Annotated side-chain swaps in a nanobody facing a RidA family protein

The target is a RidA family protein, and the patch considered here poses a mixed chemical problem. Acidic side chains sit close to a lysine and an arginine, and between them lie greasy stretches built from methionine, alanine, leucine and tryptophan. A binder has to answer the charges without wasting the nonpolar surface. The binder is a nanobody, a single antibody domain that reaches its target mostly through three loops, CDR1 to CDR3. Both structures and outcomes here are computed: a structure prediction model's view of the interface, not a laboratory assay, decides how each swap is labeled.

Target sequence: MMERYDVGPRMSEMTVHNKVAYLSGQIPEDTSQDITGQTRQVLAEIDKLLALVASDRQHVLRAEVFLADIADFDGMNKAWDEWVVEGATPARATFEAKLAHAEWKVEIVITAAVP
Starting nanobody: QVQLQESGGGLVQAGGSLRLSCAASGTTVGSYSTGWYRQAPGKEREFVAAIFRGGATYYADSVKGRFTISRDNAKNTVYLQMNSLKPEDTAVYYCAVKQMDAGYGVPYFYWGQGTQVTVSS

In silico complex, binder last:
């Protein structure tokens, strides 16, 4: 059974099928913060969305991290390392990419299991 | 085109209550996640509460049990009922909507101008 959350004309915030949640790319809410602050915001938003479907950070399967500037890798990792659960880290890839809005330093795409 | 207008802030003594309102135009609060955030002087803006399209709610730990977010779809308005207020709740409160198609098919946060809440001890 397929579920859609916060459906817009061109995209949904999250879809769920066969107990897998697919999140849209998550972006910072307050772009005045540095890379670590923006990453914390994005990770907190991911927590909120996962909670909506009774999932959590321990059930993340795949994480794709896009940085506007690859030099920000260590600053992103600072927030990431606070967030992940030992023994339950997701399959992660990190890329440099020109993001859709110039003030975004990070965007994270999550796929997670729904228990 | 999205406009969010907060109201209901003010001065209140500790232990008191306030109800904030966020009236929206150019977007539909029932279609997206809408939330309240706050910023105290010298601090970063922080999450307070959110209400999702389906009506599920989510709260910061610091306000659970004291604050209640709600929505009136007919009035296109989101509310924050704040009970048992503490001096540490003093901040400018902002509402925000995360619109899942802000013109070019990307998500974007739209913010109100903020309403001041001051809790005296």
């Amino acid at each position: 059974m397929m579920e859609r959350y916060d459906v817009g004309p061109r995209m949904s915030e999250m879809t769920v099928h066969n107990k897998v949640a697919y999140l849209s790319g998550q972006i910072p809410e307050d772009t005045s913060q540095d890379i670590t602050g923006q990453t914390r915001q994005v990770l907190a938003e991911i927590d909120k969305l996962l909670a909506l479907v009774a999932s959590d950070r321990q059930h993340v399967l795949r994480a794709e991290v896009f940085l506007a500037d690859i030099a920000d890798f260590d600053g992103m990792n600072k927030a990431w390392d606070e967030w992940v659960v030992e023994g339950a880290t997701p399959a992660r890839a990190t890329f440099e990419a020109k993001l859709a809005h110039a003030e975004w330093k990070v965007e994270i795409v999550i796929t997670a299991a729904v228990p | 085109q999205v406009q969010l207008q907060e109201s209901g802030g003010g001065l209140v003594q500790a232990g008191g209550s306030l109800r904030l309102s966020c009236a929206a135009s150019g977007t539909t609060v029932g279609s997206y996640s809408t939330g309240w955030y706050r910023q105290a002087p010298g601090k970063e803006r922080e999450f307070v509460a959110a209400i999702f399209r389906g009506g599920a709610t989510y709260y910061a730990d610091s306000v659970k049990g004291r604050f209640t977010i709600s929505r009136d779809n007919a009035k296109n308005t989101v509310y924050l009922q704040m009970n048992s207020l503490k001096p540490e709740d003093t901040a400018v409160y902002y509402c925000a909507v995360k619109q899942m198609d802000a013109g070019y098919g990307v998500p974007y946060f739209y913010w109100g101008q903020g309403t001041q809440v001051t809790v005296s001890s």

Residues are numbered sequentially along each chain as shown, not by an antibody scheme. In the starting model, the binder's K98 formed salt bridges with the target's E13 and E45, and its V106 packed against A100 and W104. F47, F52 and Y58 lay against the target's K48, while F109 covered I27, P28 and E29. Each step below made its swaps on the baseline, meaning the best design so far.

Step 1. G to L at position 105, in CDR3: probably a neutral change. G105 had made only slight contact with the target's R10 and M11. L105 packed against R10 but no longer reached M11. A nonpolar side chain gains little from a charged partner, which may be why the extra bulk brought no predicted benefit. The baseline kept G105.

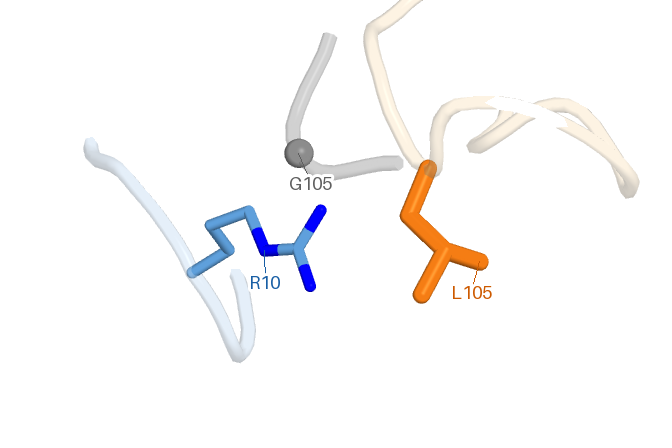
G to L at position 105, with the old side chain in gray, the new one in orange and the target's R10 in blue. Throughout, dashed lines are the polar contacts of just the one model drawn; only those that persist from model to model count as bonds in the text.

Step 2. Probably, Y to V at position 104 together with P to S at position 107 leaves the binder binding the target just as tightly. Both positions are in CDR3. Y104 had brushed R10, and V104 held no steady contact. P107 had packed on the target's M11, whereas S107 formed a hydrogen bond to E13. Elsewhere, the binder's E44 lost its packing on Q33 and D101 lost its packing on P9. The new polar contact may have offset these losses, though the two swaps cannot be separated. Neither was carried forward.

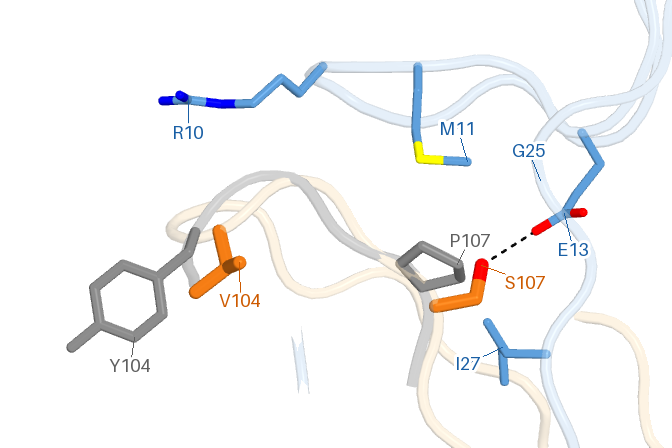
Y to V at position 104 and P to S at position 107, shown with the target's R10, M11, E13, G25 and I27.

Step 3. M to E at position 100 plus F to Y at position 109, both in CDR3, makes predicted binding stronger. M100 had packed on the target's M11 and E13; E100 packed on P9 instead. Y109 kept F109's packing on I27, P28 and E29 and added a hydrogen bond to E45, which the phenylalanine could not make. Nearby, D101 exchanged its packing on P9 for a hydrogen bond to the target's H101, Y104 packed on A100, and Y108 packed on W104. The added polar contacts may have helped, but the credit belongs to the pair. Both swaps joined the baseline.

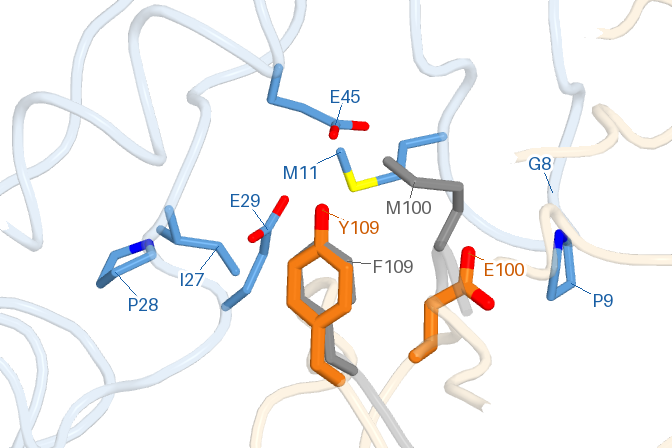
M to E at position 100 and F to Y at position 109, shown with the target's G8, P9, M11, I27, P28, E29 and E45.

Step 4. The model suggests that V to N at position 106, in CDR3, leaves affinity for the target much lower than before. V106 had packed on the target's A100 and W104, and N106 only grazed them. The backbone hydrogen bond from the binder's Y104 to R10 also disappeared. A likely reason is polarity: asparagine's amide is a poor match for a nonpolar alanine and tryptophan. V106 stayed in the baseline.

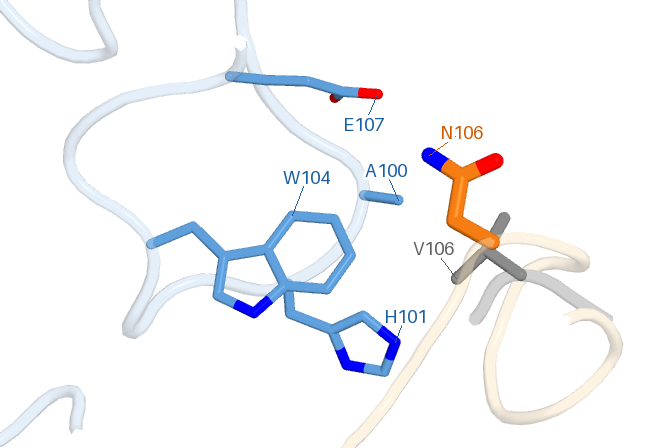
V to N at position 106, shown with the target's A100, H101, W104 and E107.

Step 5. If R to S at position 53, in CDR2, is made, binding to the target is likely to be better. R53 had packed on the target's D6 and V7, with a hydrogen bond from its backbone to D6 and one from its side chain to the backbone of V7. S53 gave up V7 but kept the backbone bond to D6 and added a side-chain bond to the same residue. The binder's S33 gained a backbone hydrogen bond to D6, while E100 packed on G8 and bonded to the backbone of R10. The smaller side chain may have let neighboring residues settle closer. S53 entered the baseline.

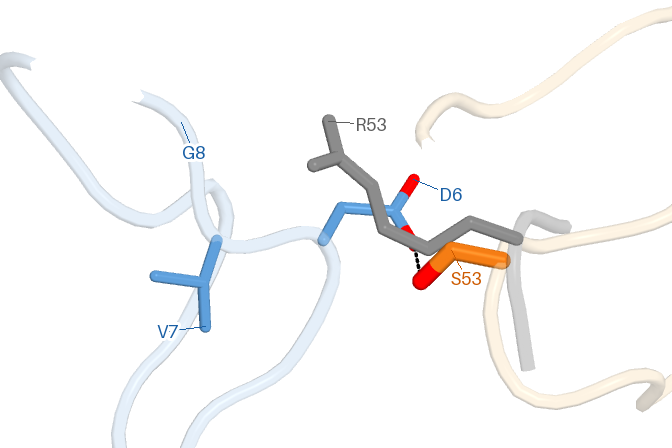
R to S at position 53, shown with the target's D6, V7 and G8.

Step 6. Y to S at position 32, in CDR1: probably a much worse binder. Y32 had made only light contact with the target's D6 and P9. With S32, the model could not settle on a reliable placement, so no new contacts can be read. Such slight contacts do not explain so large a predicted loss. The baseline kept Y32.

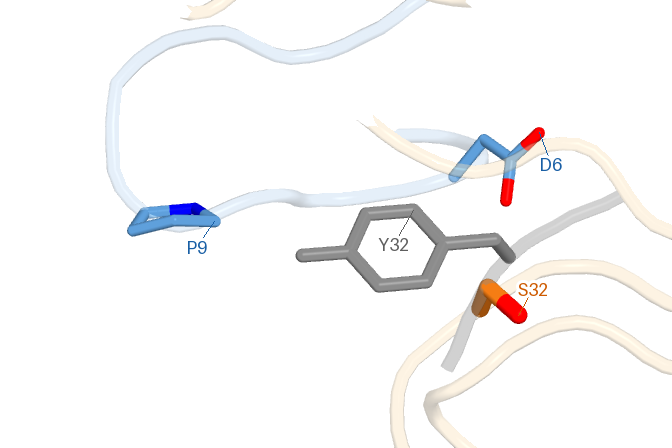
Y to S at position 32, shown with the target's D6 and P9.

Step 7. Probably, K to L at position 98 with Y to R at position 104, both in CDR3, leaves the binder binding the target far less tightly. K98 had packed on E13, formed salt bridges with E13 and E45, and hydrogen-bonded to Q26. Y104 had packed on A100 and bonded to R10 through its backbone. The predicted placement of the double variant was unreliable. Leucine has no charge to offer the two glutamates, a plausible cause, but the swap at position 104 may have contributed. The baseline was unchanged.

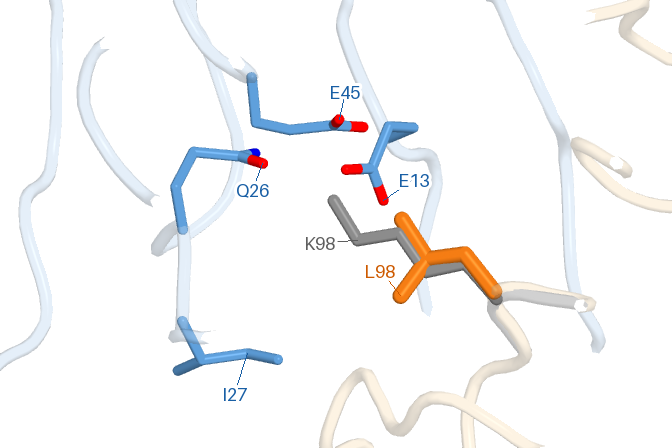
K to L at position 98, laid onto the earlier design's pose, with the target's E13, Q26, I27 and E45.

Step 8. D to H at position 101, in CDR3, makes predicted binding much weaker. The binder's D101 had hydrogen-bonded to the target's H101, two residues that happen to share a number. With histidine on both sides, the model found no dependable pose. The swap removes a negatively charged partner for the target's histidine, which may account for the drop. D101 remained.

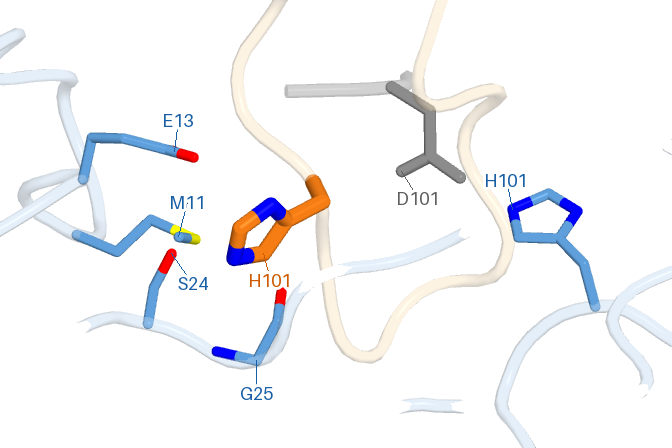
D to H at position 101, laid onto the earlier design's pose, with the target's M11, E13, S24, G25 and H101.

Step 9. The model suggests that Y to V at position 32, in CDR1, together with G to D at position 103, in CDR3, leaves affinity for the target higher than before. Y32 had touched D6 and P9 lightly, and V32 had no steady contact. D103 grazed R10, just as G103 had. The binder's S33 lost its backbone hydrogen bond to D6. An acidic side chain near the target's arginine is favorable in principle, but the contacts barely account for the gain, and neither swap can claim it alone. Both were carried forward.

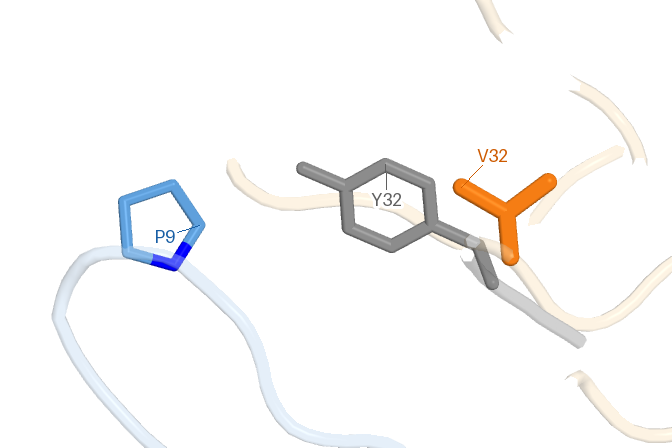
Y to V at position 32, shown with the target's P9.

Step 10. If Y to W at position 58, in CDR2, and Y to M at position 109, in CDR3, are made together, binding to the target is likely to be much poorer. Y58 had packed on the target's K48 and A51, and Y109 on I27, P28 and E29. The variant had no trustworthy pose, so its contacts cannot be compared. Either the larger ring or the lost one could be to blame. Both tyrosines stayed.

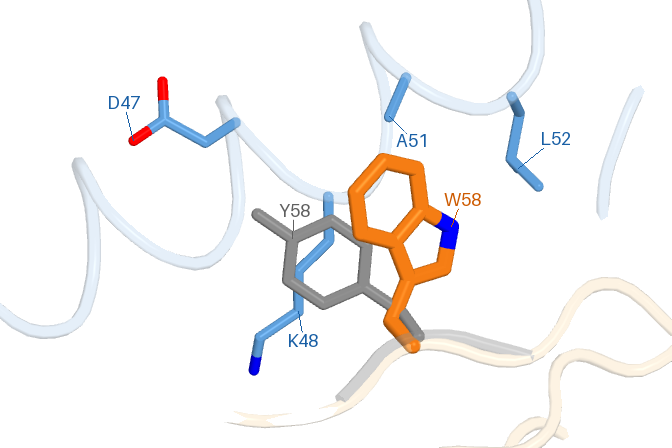
Y to W at position 58, laid onto the earlier design's pose, with the target's D47, K48, A51 and L52.

Step 11. V to I at position 106, in CDR3: probably a worse binder. V106 had packed on both A100 and W104, but I106 packed only on W104. Isoleucine is just as nonpolar as valine, so the likelier problem is its extra size. V106 stayed in place.

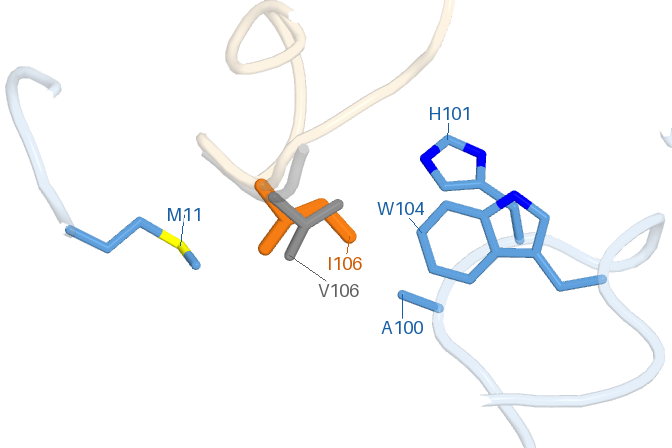
V to I at position 106, shown with the target's M11, A100, H101 and W104.

Step 12. Probably, G to K at position 105 with Y to M at position 109, both in CDR3, leaves the binder binding the target far less tightly. G105 had lightly touched R10 and M11, while Y109 had packed on I27, P28 and E29. Again, no reliable pose emerged. K105 would place a positive charge near the target's R10, and M109 would remove an aromatic ring; the result does not show which mattered more. The baseline kept G105 and Y109.

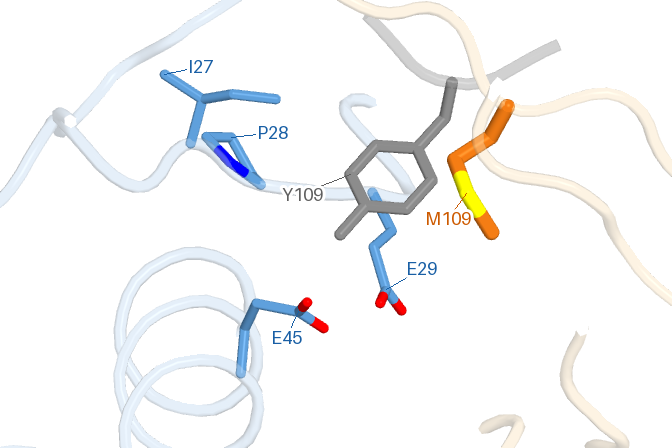
Y to M at position 109, shown with the target's I27, P28, E29 and E45.

Step 13. S to E at position 33, in CDR1, makes predicted binding stronger. S33 had only brushed D6. E33 sat near both D6 and E45, so its negative charge faced two others. That should be unfavorable, and the contacts therefore do not explain the improvement. E33 became part of the baseline.

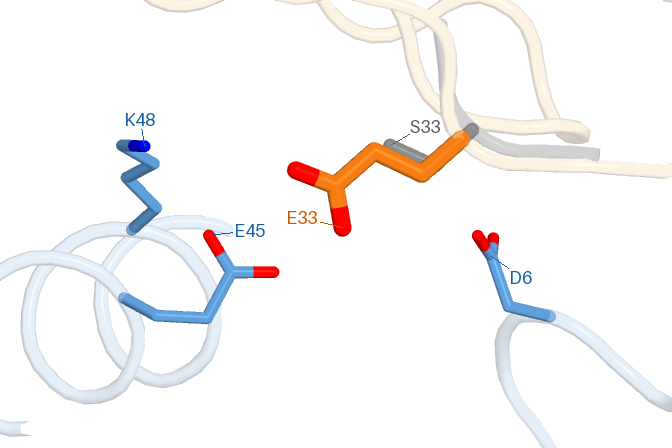
S to E at position 33, shown with the target's D6, E45 and K48.

Step 14. The model suggests that F to W at position 52, in CDR2, leaves affinity for the target lower than before. F52 had packed on D6, K48, L49 and L52 of the target, and W52 packed on the same four. The one listed change was that the binder's E33 now also lay near E13, another like charge. That added repulsion may have contributed. F52 stayed.

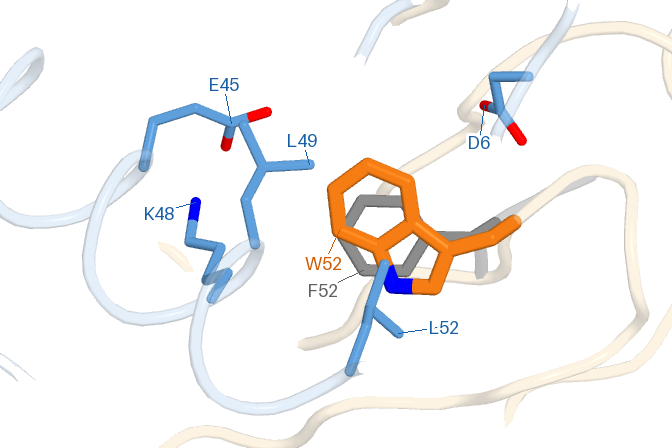
F to W at position 52, shown with the target's D6, E45, K48, L49 and L52.

Step 15. If Y to N at position 58, in CDR2, and P to F at position 107, in CDR3, are made together, binding to the target is likely to be far poorer. Y58's packing on K48 and A51 gave way to a hydrogen bond from N58 to the backbone of K48. P107 had packed on M11; F107 spread over D6, M11, S12 and E13. The whole pose shifted. E33 gained a salt bridge with K48 but also came near E13, and Y37 bonded to K48 while losing its packing and hydrogen bond at E29. E44 lost Q33. The bulk of F107 may have forced the shift, though the pair leaves this unproven. Neither swap was kept.

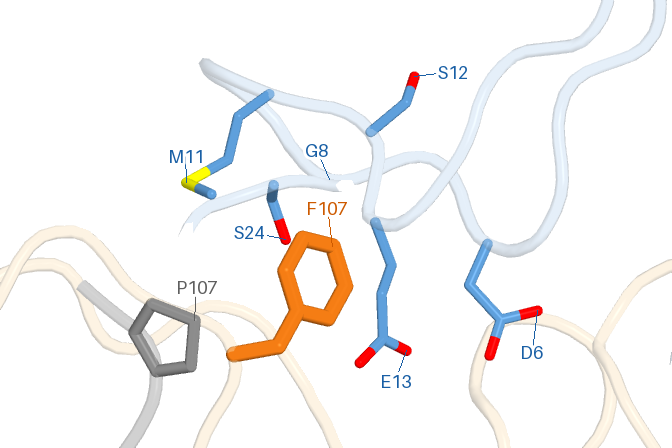
P to F at position 107, shown with the target's D6, G8, M11, S12, E13 and S24.

Step 16. E to P at position 33, in CDR1: probably a worse binder. E33 had sat near the like-charged D6 and E45. P33 removed that clash and packed on D6, but the binder's S53 lost its own packing there. Relieving repulsion did not help, so the contacts still leave the preference for E33 largely unexplained. The baseline kept E33.

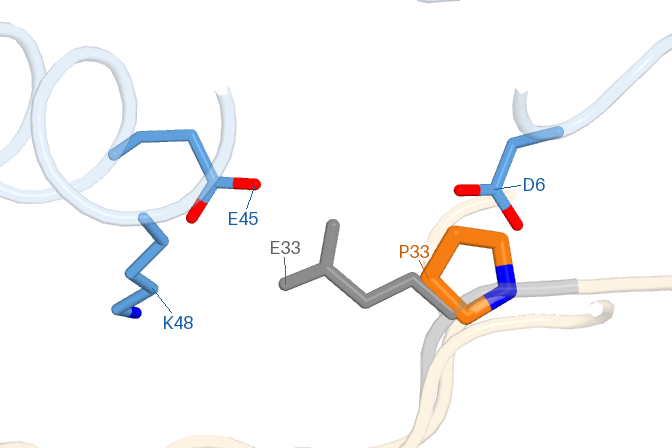
E to P at position 33, shown with the target's D6, E45 and K48.

The best design overall is therefore the baseline set at step 13, carrying E100, Y109, S53, V32, D103 and E33. It is predicted to bind far better than the starting nanobody.

Final nanobody: QVQLQESGGGLVQAGGSLRLSCAASGTTVGSVETGWYRQAPGKEREFVAAIFSGGATYYADSVKGRFTISRDNAKNTVYLQMNSLKPEDTAVYYCAVKQEDADYGVPYYYWGQGTQVTVSS

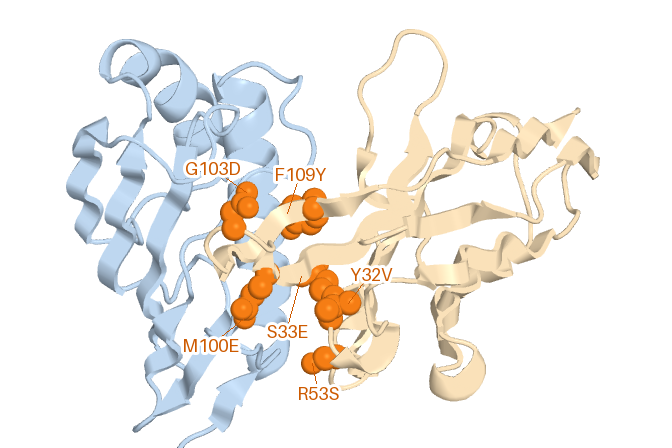
The whole final complex, with the target in pale blue, the binder in pale orange and the side chains that differ from the start as orange spheres.

What does this target want from a binder? The predictions favor a compact nonpolar side chain at position 106, against A100 and W104: valine did better than both polar asparagine and bulkier isoleucine. At position 101 they favor an acid facing the target's H101, and at position 53 a small polar residue beside D6 rather than arginine. Phenylalanine at position 52 is preferred to tryptophan over K48 and its neighboring leucines.

Other lessons are less certain because swaps came together. Lysine at position 98 suits the acidic pair E13 and E45, and losing it looks risky. Tyrosines at positions 58 and 109 seem worth keeping, since every combination that replaced either one fared far worse. Glutamate at position 100 and aspartate at position 103 arrived only in favorable pairs. Position 105 gained nothing from leucine, and lysine there appeared only in a failing pair. Positions 32 and 33 call for caution: serine at 32 fared badly while valine, paired with D103, did not, and glutamate at 33 was favored despite its acidic surroundings. Overall, the predictions favor matching charge at the acidic pair, keeping the nonpolar contacts snug, and avoiding added bulk where the fit is already close.